# Reading the interface of a minibinder for the ribonuclease P protein

The target is the protein component of ribonuclease P from *Mycobacterium tuberculosis*.

Target sequence: MRTVRSDMVVYWWRGSGGGPRVGLIIAKSVGSAVERHRVARRLRHVAGSIVKELHPSDHVVIRALPSSRHVSSARLEQQLRCGLRGLSNWQVVIGESV

Starting binder sequence: GLPPYGSPNIPYSVDSPDELAAYFPDAPLVAREIRRVLRRYNIDEENIEWMLIWPEEDPRWGVLVIIYEDANGRERILAVRIRIAQ

This is the structural model for those sequences.
Amino acid sequence: MRTVRSDMVVYWWRGSGGGPRVGLIIAKSVGSAVERHRVARRLRHVAGSIVKELHPSDHVVIRALPSSRHVSSARLEQQLRCGLRGLSNWQVVIGESV
Amino acid sequence: GLPPYGSPNIPYSVDSPDELAAYFPDAPLVAREIRRVLRRYNIDEENIEWMLIWPEEDPRWGVLVIIYEDANGRERILAVRIRIAQ
């Protein structure tokens, strides 16, 4: 499942276990290496507060949008929580090991 | 376990199999496995938005995650287990 927020895109699916997991994607378009590391630190903190609420099979990916370098951890957390509640209408294909 | 590339929990944005594979000790193996998955699911490399790999507790395996645009222009996510080490 996927939702677009003002400063991030949140992807969620429930898989075969080995979770919960949270992954972060911070493209070079977000900013310099320093700016990307700052965004990553904020999102990692936010993810840590959410992971306890996830099912052991939940997988979440947070893709930072360029605007995310200007927002606080609290606002990012709010967006993540709202995004997870509002997910609909995307597909996850679970493949086999090769 | 935490991803072996980037800082813990924070993969860099990657839209190329070779760039992602370069984070792993056996980059040729990982690149081959990524491309095998792309072929199996008919994913065009130019339509990949991003990829990451979460290594499993068994270091030979990882979960490859791909977000891409399919032939109908819809955004899709694929998660599949691949070999990342011998």
């Amino acid at each position: 499942m996927r939702t677009v927020r003002s400063d991030m895109v949140v992807y969620w699916w429930r898989g075969s276990g080995g979770g919960p997991r949270v992954g972060l994607i911070i493209a070079k378009s977000v900013g310099s290496a320093v700016e990307r590391h700052r965004v990553a630190r904020r999102l990692r903190h936010v993810a840590g507060s959410i992971v306890k609420e996830l099912h052991p099979s939940d997988h979440v990916v947070i893709r930072a949008l360029p605007s995310s370098r200007h927002v606080s951890s609290a606002r990012l957390e709010q967006q993540l929580r709202c995004g997870l509640r509002g997910l609909s209408n995307w597909q996850v294909v679970i493949g086999e090991s090769v | 376990g935490l991803p072996p590339y980037g800082s813990p929990n924070i993969p860099y944005s990657v839209d190329s199999p070779d760039e992602l594979a370069a984070y792993f000790p056996d980059a040729p193996l990982v690149a081959r496995e990524i491309r095998r998955v792309l072929r199996r699911y008919n994913i065009d490399e130019e339509n990949i938005e991003w990829m990451l790999i979460w290594p499993e507790e068994d270091p030979r395996w990882g979960v490859l995650v791909i977000i891409y645009e399919d032939a109908n222009g819809r955004e899709r996510i694929l998660a599949v287990r691949i070999r990342i080490a011998q």

None of these binders has been made or assayed, so every structure and binding effect is a prediction.

## The third strand and the N-terminal loop

The first candidate combines I77L and A79S, and the modelled interaction gets stronger. The starting binder cannot be placed reliably on the target, but this one can. On its third strand, L77 rests against target Y11, W13 and W90, and S79 also meets W13. Both form backbone hydrogen bonds with target V93, and S79 with G95 too. Strand-like pairing beside an aromatic patch plausibly anchors the binder, although neither edit can be credited alone. This candidate becomes the reference, the best design so far and the basis for further edits.

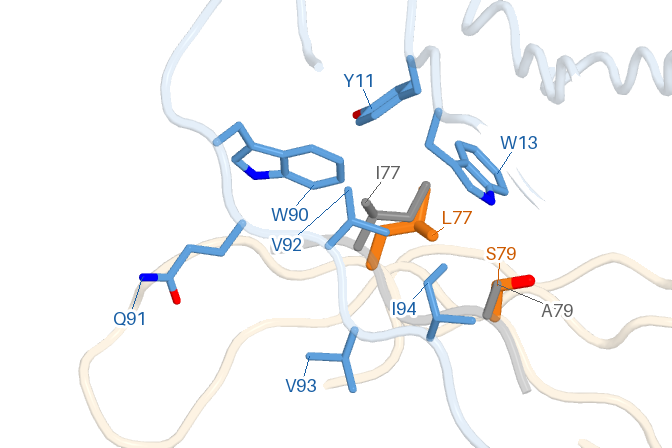
I77L and A79S beside target Y11, W13, W90 and V93, with old side chains gray, new ones orange and target residues blue. Each close-up shows one of several predicted models, with close polar atoms joined by dashes; only those that persist from model to model count as bonds in the text.

Y5T with L78D weakens the modelled interaction. In the binder's N-terminal loop, Y5 reaches target I26, R36, H37 and A40, whereas threonine only grazes G23 and L24. On the third strand, aspartate loses the hold that L78 has on target V93, and the binder shifts. Both edits remove nonpolar surface, so either could be responsible.

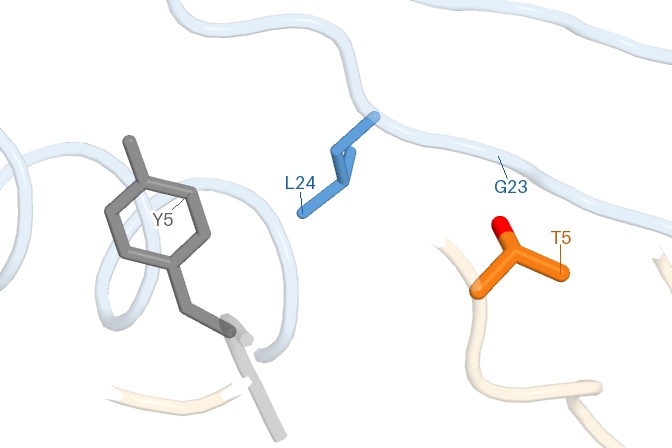
Y5T near target G23 and L24, with the old binder laid onto the new pose.

## The sheet face and its surroundings

Pairing W54A with L77M makes the predicted interaction weaker, leaving no dependable pose. In the reference, first-strand W54 nestles among target W13, R21, V22, G23, H59 and V61 and hydrogen-bonds to the V22 backbone. Alanine's methyl group can neither fill that space nor make that bond. This is a likely cause, but methionine may also disturb the aromatic contacts of binder position 77.

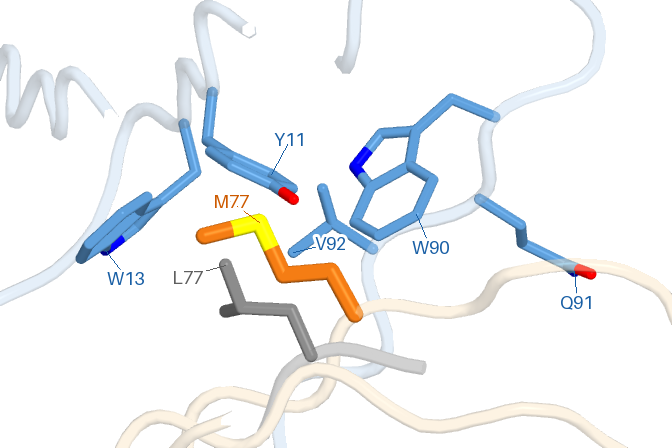
L77M beside target Y11, W13 and W90.

With P3L, the modelled interaction weakens. Either loop residue only brushes target R44, but neighbouring binder L2 loses its contact with that arginine, while binder Y12 gains one with target R36. Proline restricts the backbone, so it may help by positioning its neighbour.

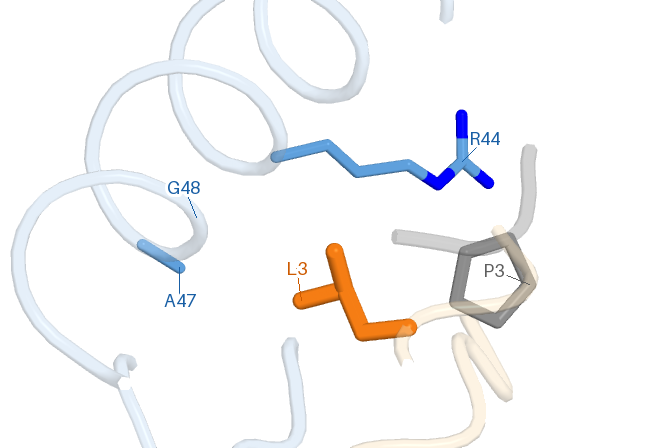
P3L near target R44, A47 and G48, with the old binder laid onto the new pose.

V65L, on the second strand, gives a weaker predicted interaction. Both side chains touch target W13, and the differences lie elsewhere: binder L52 leaves target V61 and binder E75 leaves target Y11, although binder Y12 gains target R36. The longer leucine may crowd the surrounding fit.

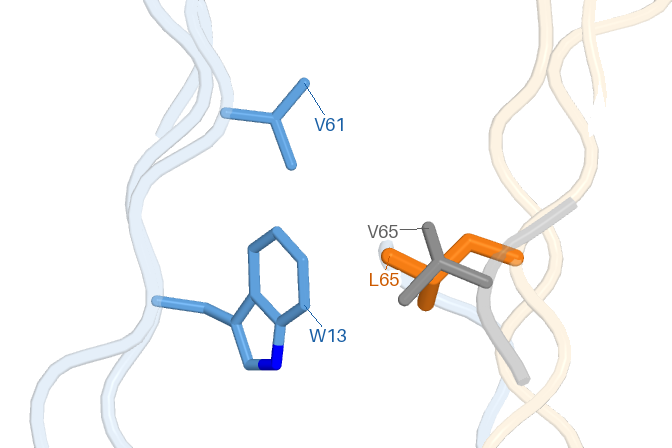
V65L beside target W13 and V61.

The next candidate carries N9M and S79G, and its modelled interaction is weaker, with no reliable placement. In the reference, loop residue N9 bonds to target L24, and S79 to target V93 and G95, all backbone to backbone. Such bonds do not require a particular side chain, but glycine could loosen the strand and reduce contact with target W13. The two edits' effects cannot be separated.

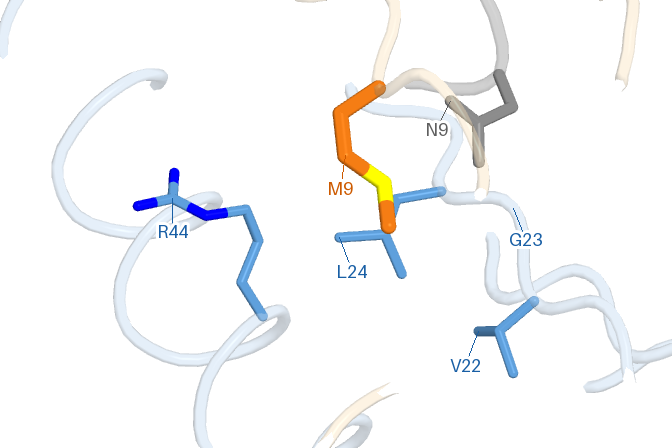
N9M near target V22, G23, L24 and R44, with the variant laid onto the earlier design's pose.

Together, L2Q and L52Y weaken the predicted interaction. Binder L2 lies against target V22 and R44, while glutamine finds no lasting partner. On the first strand, L52 covers target G23, I25 and V61, but tyrosine keeps only G23, and binder W50 loses target A27. Reduced nonpolar contact at either site could explain the result.

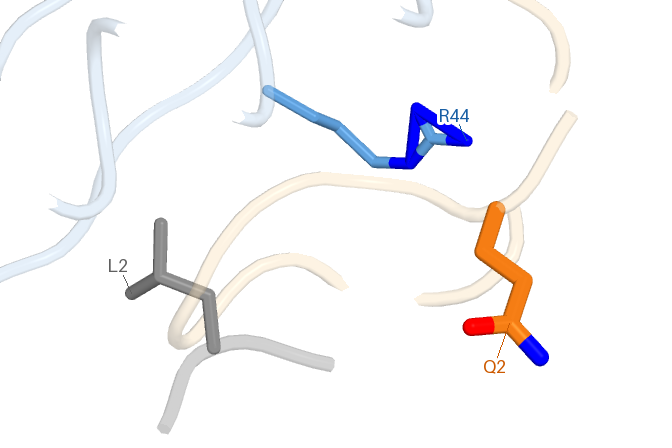
L2Q near target R44, with the old binder laid onto the new pose.

R40K, in the binder's second helix, leaves the modelled interaction weaker. The charge is preserved, and both residues only skim target E96. Binder R36 gains contact with target V98, while binder L2 loses target R44. These contacts offer no clear explanation.

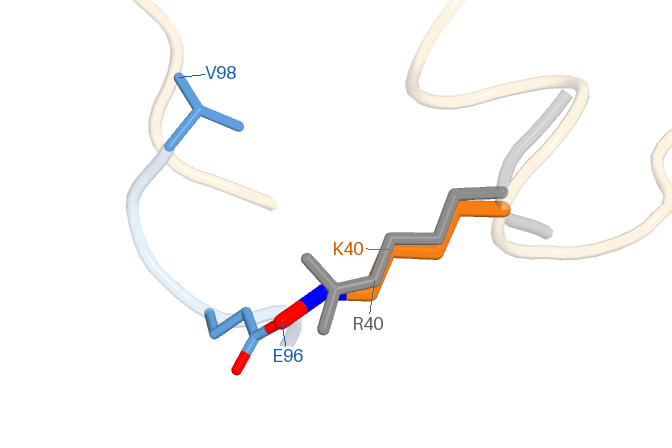
R40K beside target E96 and V98.

## The surface around target I25 and Y11

W50G strengthens the modelled interaction. On the first strand, tryptophan leans on target I25 and A27, whereas glycine hardly reaches I25. Binder I67 now meets I25 and binder Y12 meets target A40, though binder L52 loses target V61. Removing the bulky ring may let other residues settle better, a reminder that a contact is not necessarily a benefit. This candidate becomes the reference.

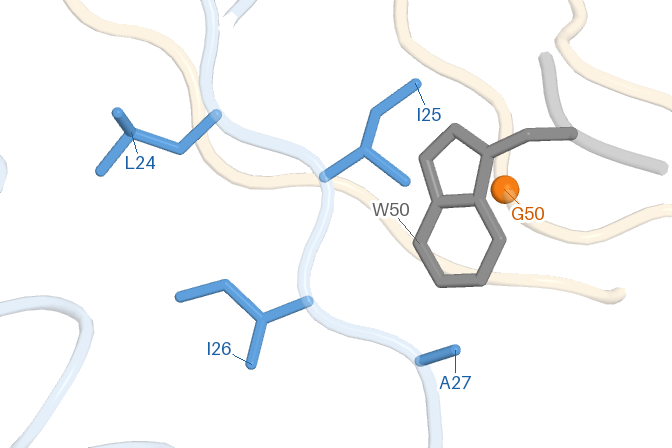
W50G beside target L24, I25, I26 and A27.

After I67T, the predicted interaction is about the same. Second-strand I67 contacts target Y11, I25 and R63, and the smaller, more polar threonine retains only I25. The binder shifts: its E75 loses target Y11, but its Y12 and L77 gain target L24 and V61, respectively, perhaps in compensation. The reference keeps I67.

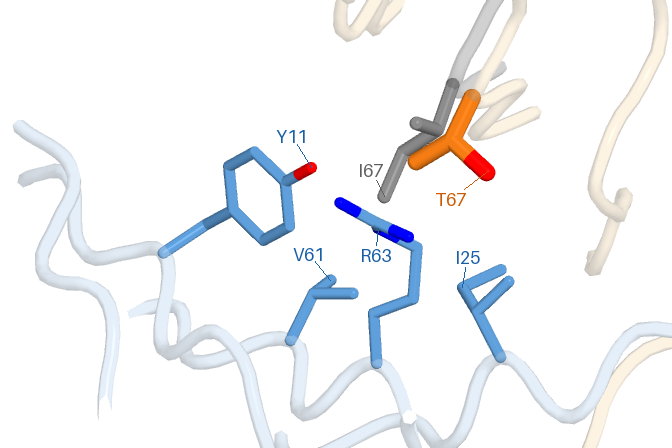
I67T among target Y11, I25, V61 and R63.

The modelled interaction gets weaker with L77S. Leucine sits against target Y11 and W13, whereas serine makes no persistent contact, and the pose moves. Because this edit stands alone, it is the clearest evidence that the aromatic patch favors a substantial nonpolar partner.

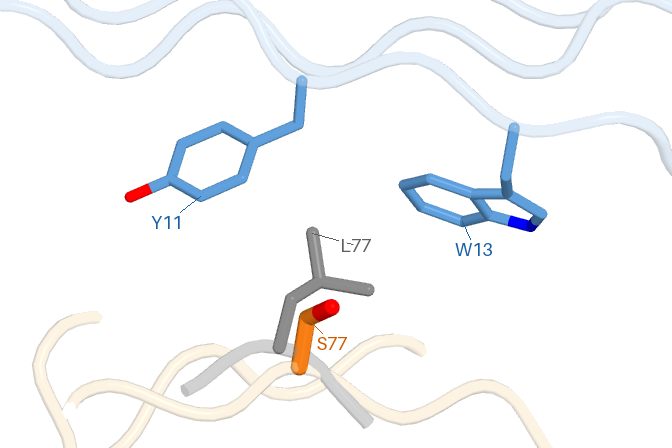
L77S beside target Y11 and W13.

## The loop along target V22 to K28

Y12D leaves the modelled interaction essentially unchanged. The binder's tyrosine lies against target I26, H37 and A40, while aspartate instead forms a salt bridge with target R44. Charge pairing seems to offset the lost ring contacts, and the edit is not carried forward.

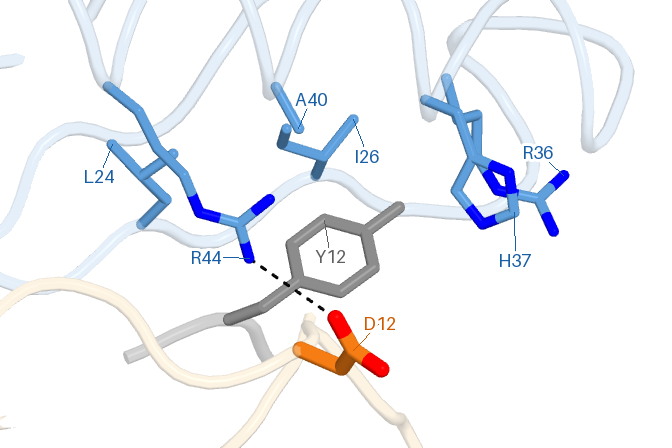
Y12D among target I26, H37, A40 and R44.

Combining N9Y and M51V produces a weaker predicted interaction. In this reference, N9 makes a backbone hydrogen bond with target V22. Tyrosine trades it for contact with target L24 and R44, including a hydrogen bond to R44, while binder I10 loses L24. First-strand position 51 stays at the fringe of target I25, and binder L52 regains target V61. Tyrosine may displace its useful neighbour, though M51V could also contribute.

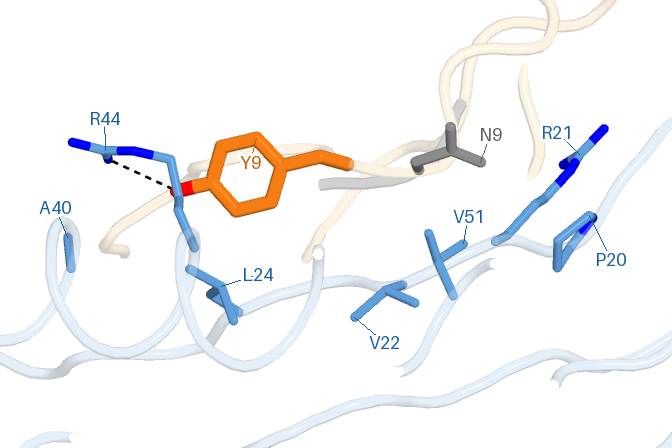
N9Y near target V22, L24 and R44.

With D15S, the predicted interaction holds roughly steady. Serine gives up aspartate's salt bridge to target K28, while binder I10 gains a backbone hydrogen bond to target R44 and binder Y12 also meets that arginine. The bridge may be worth little, or these gains may balance it. The reference retains D15.

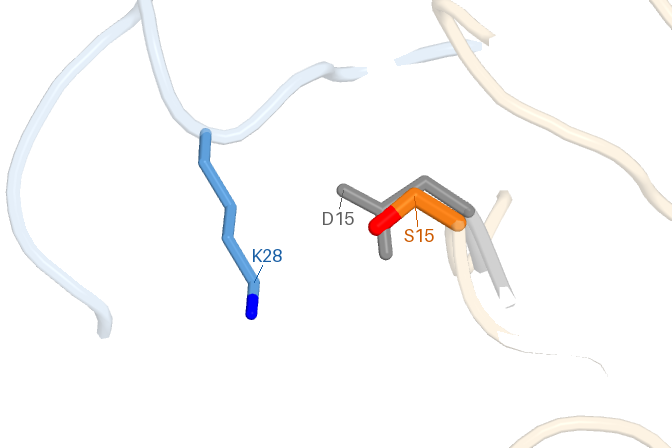
D15S beside target K28.

## The strands facing target V61 and R63

L52F and I67L together make the modelled interaction stronger. Binder L52 reaches only target G23 in the reference, but phenylalanine extends over I25 and V61 as well. L67 keeps isoleucine's partners, target Y11, I25 and R63. Binder I10 and Y12 gain hydrogen bonds to target R44 and R36, respectively, while binder V65 loses target W13. Broader nonpolar coverage is a plausible reason, though neither edit is tested alone. Tyrosine at position 52 did not achieve that coverage, but it carries a hydroxyl and sat beside W50. Both edits enter the reference.

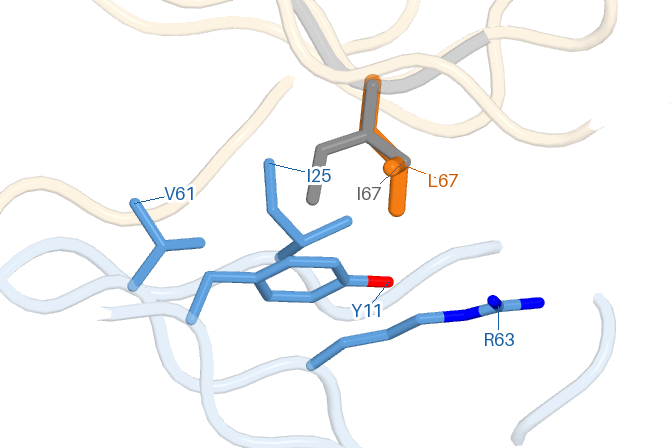
I67L among target Y11, I25, V61 and R63.

S13E with G50W makes the modelled interaction far weaker. Binder S13 hydrogen-bonds to the backbone of target L24 and I26. Glutamate instead bonds to I26 and K28 and forms a salt bridge with target R63. Where glycine scarcely meets target I25, tryptophan spreads over Y11, I25, V61 and R63. The binder shifts and gains further loop contacts, but its I10 loses target V22, L24 and R44. The pair appears to pull the loop out of its favored alignment, at a cost the new contacts do not repay.

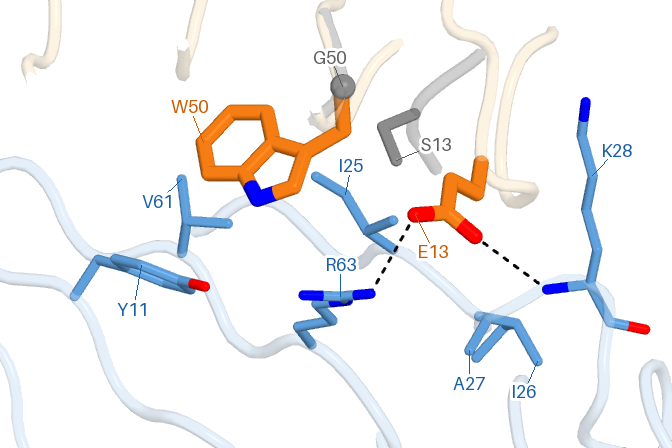
S13E and G50W near target Y11, I25, I26, K28 and R63, with the old binder laid onto the new pose.

## The interface as a whole

The best design carries W50G, L52F, I67L, I77L and A79S. Its modelled interaction is far stronger than that of the starting binder, and its interface is predicted with confidence.

Final sequence: GLPPYGSPNIPYSVDSPDELAAYFPDAPLVAREIRRVLRRYNIDEENIEGMFIWPEEDPRWGVLVILYEDANGRERLLSVRIRIAQ

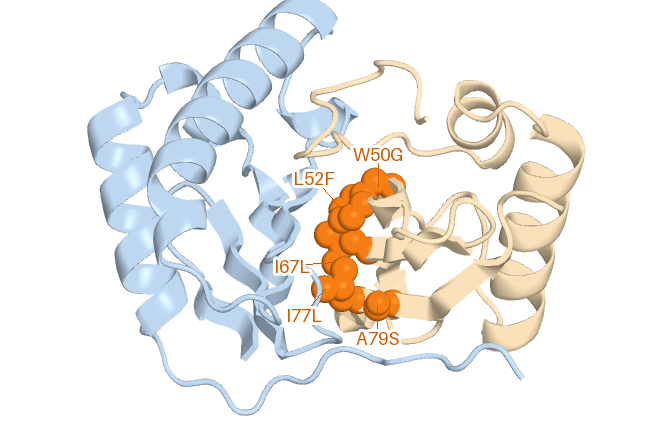
The final complex, with the target pale blue, the binder pale orange and side chains that differ from the start as orange spheres.

The predictions favor a nonpolar sheet face on the binder: leucine at 77 against target Y11, W13 and W90, tryptophan at 54 among target W13, V22 and H59, and F52 with L67 over target I25. They also favor backbone pairing, with binder L77 and S79 along target V93 and G95, and binder P11 and S13 along target L24. Nonpolar I10 sits beside the latter pairing, against target V22, L24 and R44. Binder E49 and E75 offer acidic partners to target R63, although no edit tests them.

Binder positions 12, 15 and 67 tolerate the polar replacements tried. The predictions disfavor tryptophan at 50, serine at 77, leucine at 3 or 65, lysine at 40, and combinations that strip nonpolar contacts or dislodge I10, even when new contacts appear elsewhere.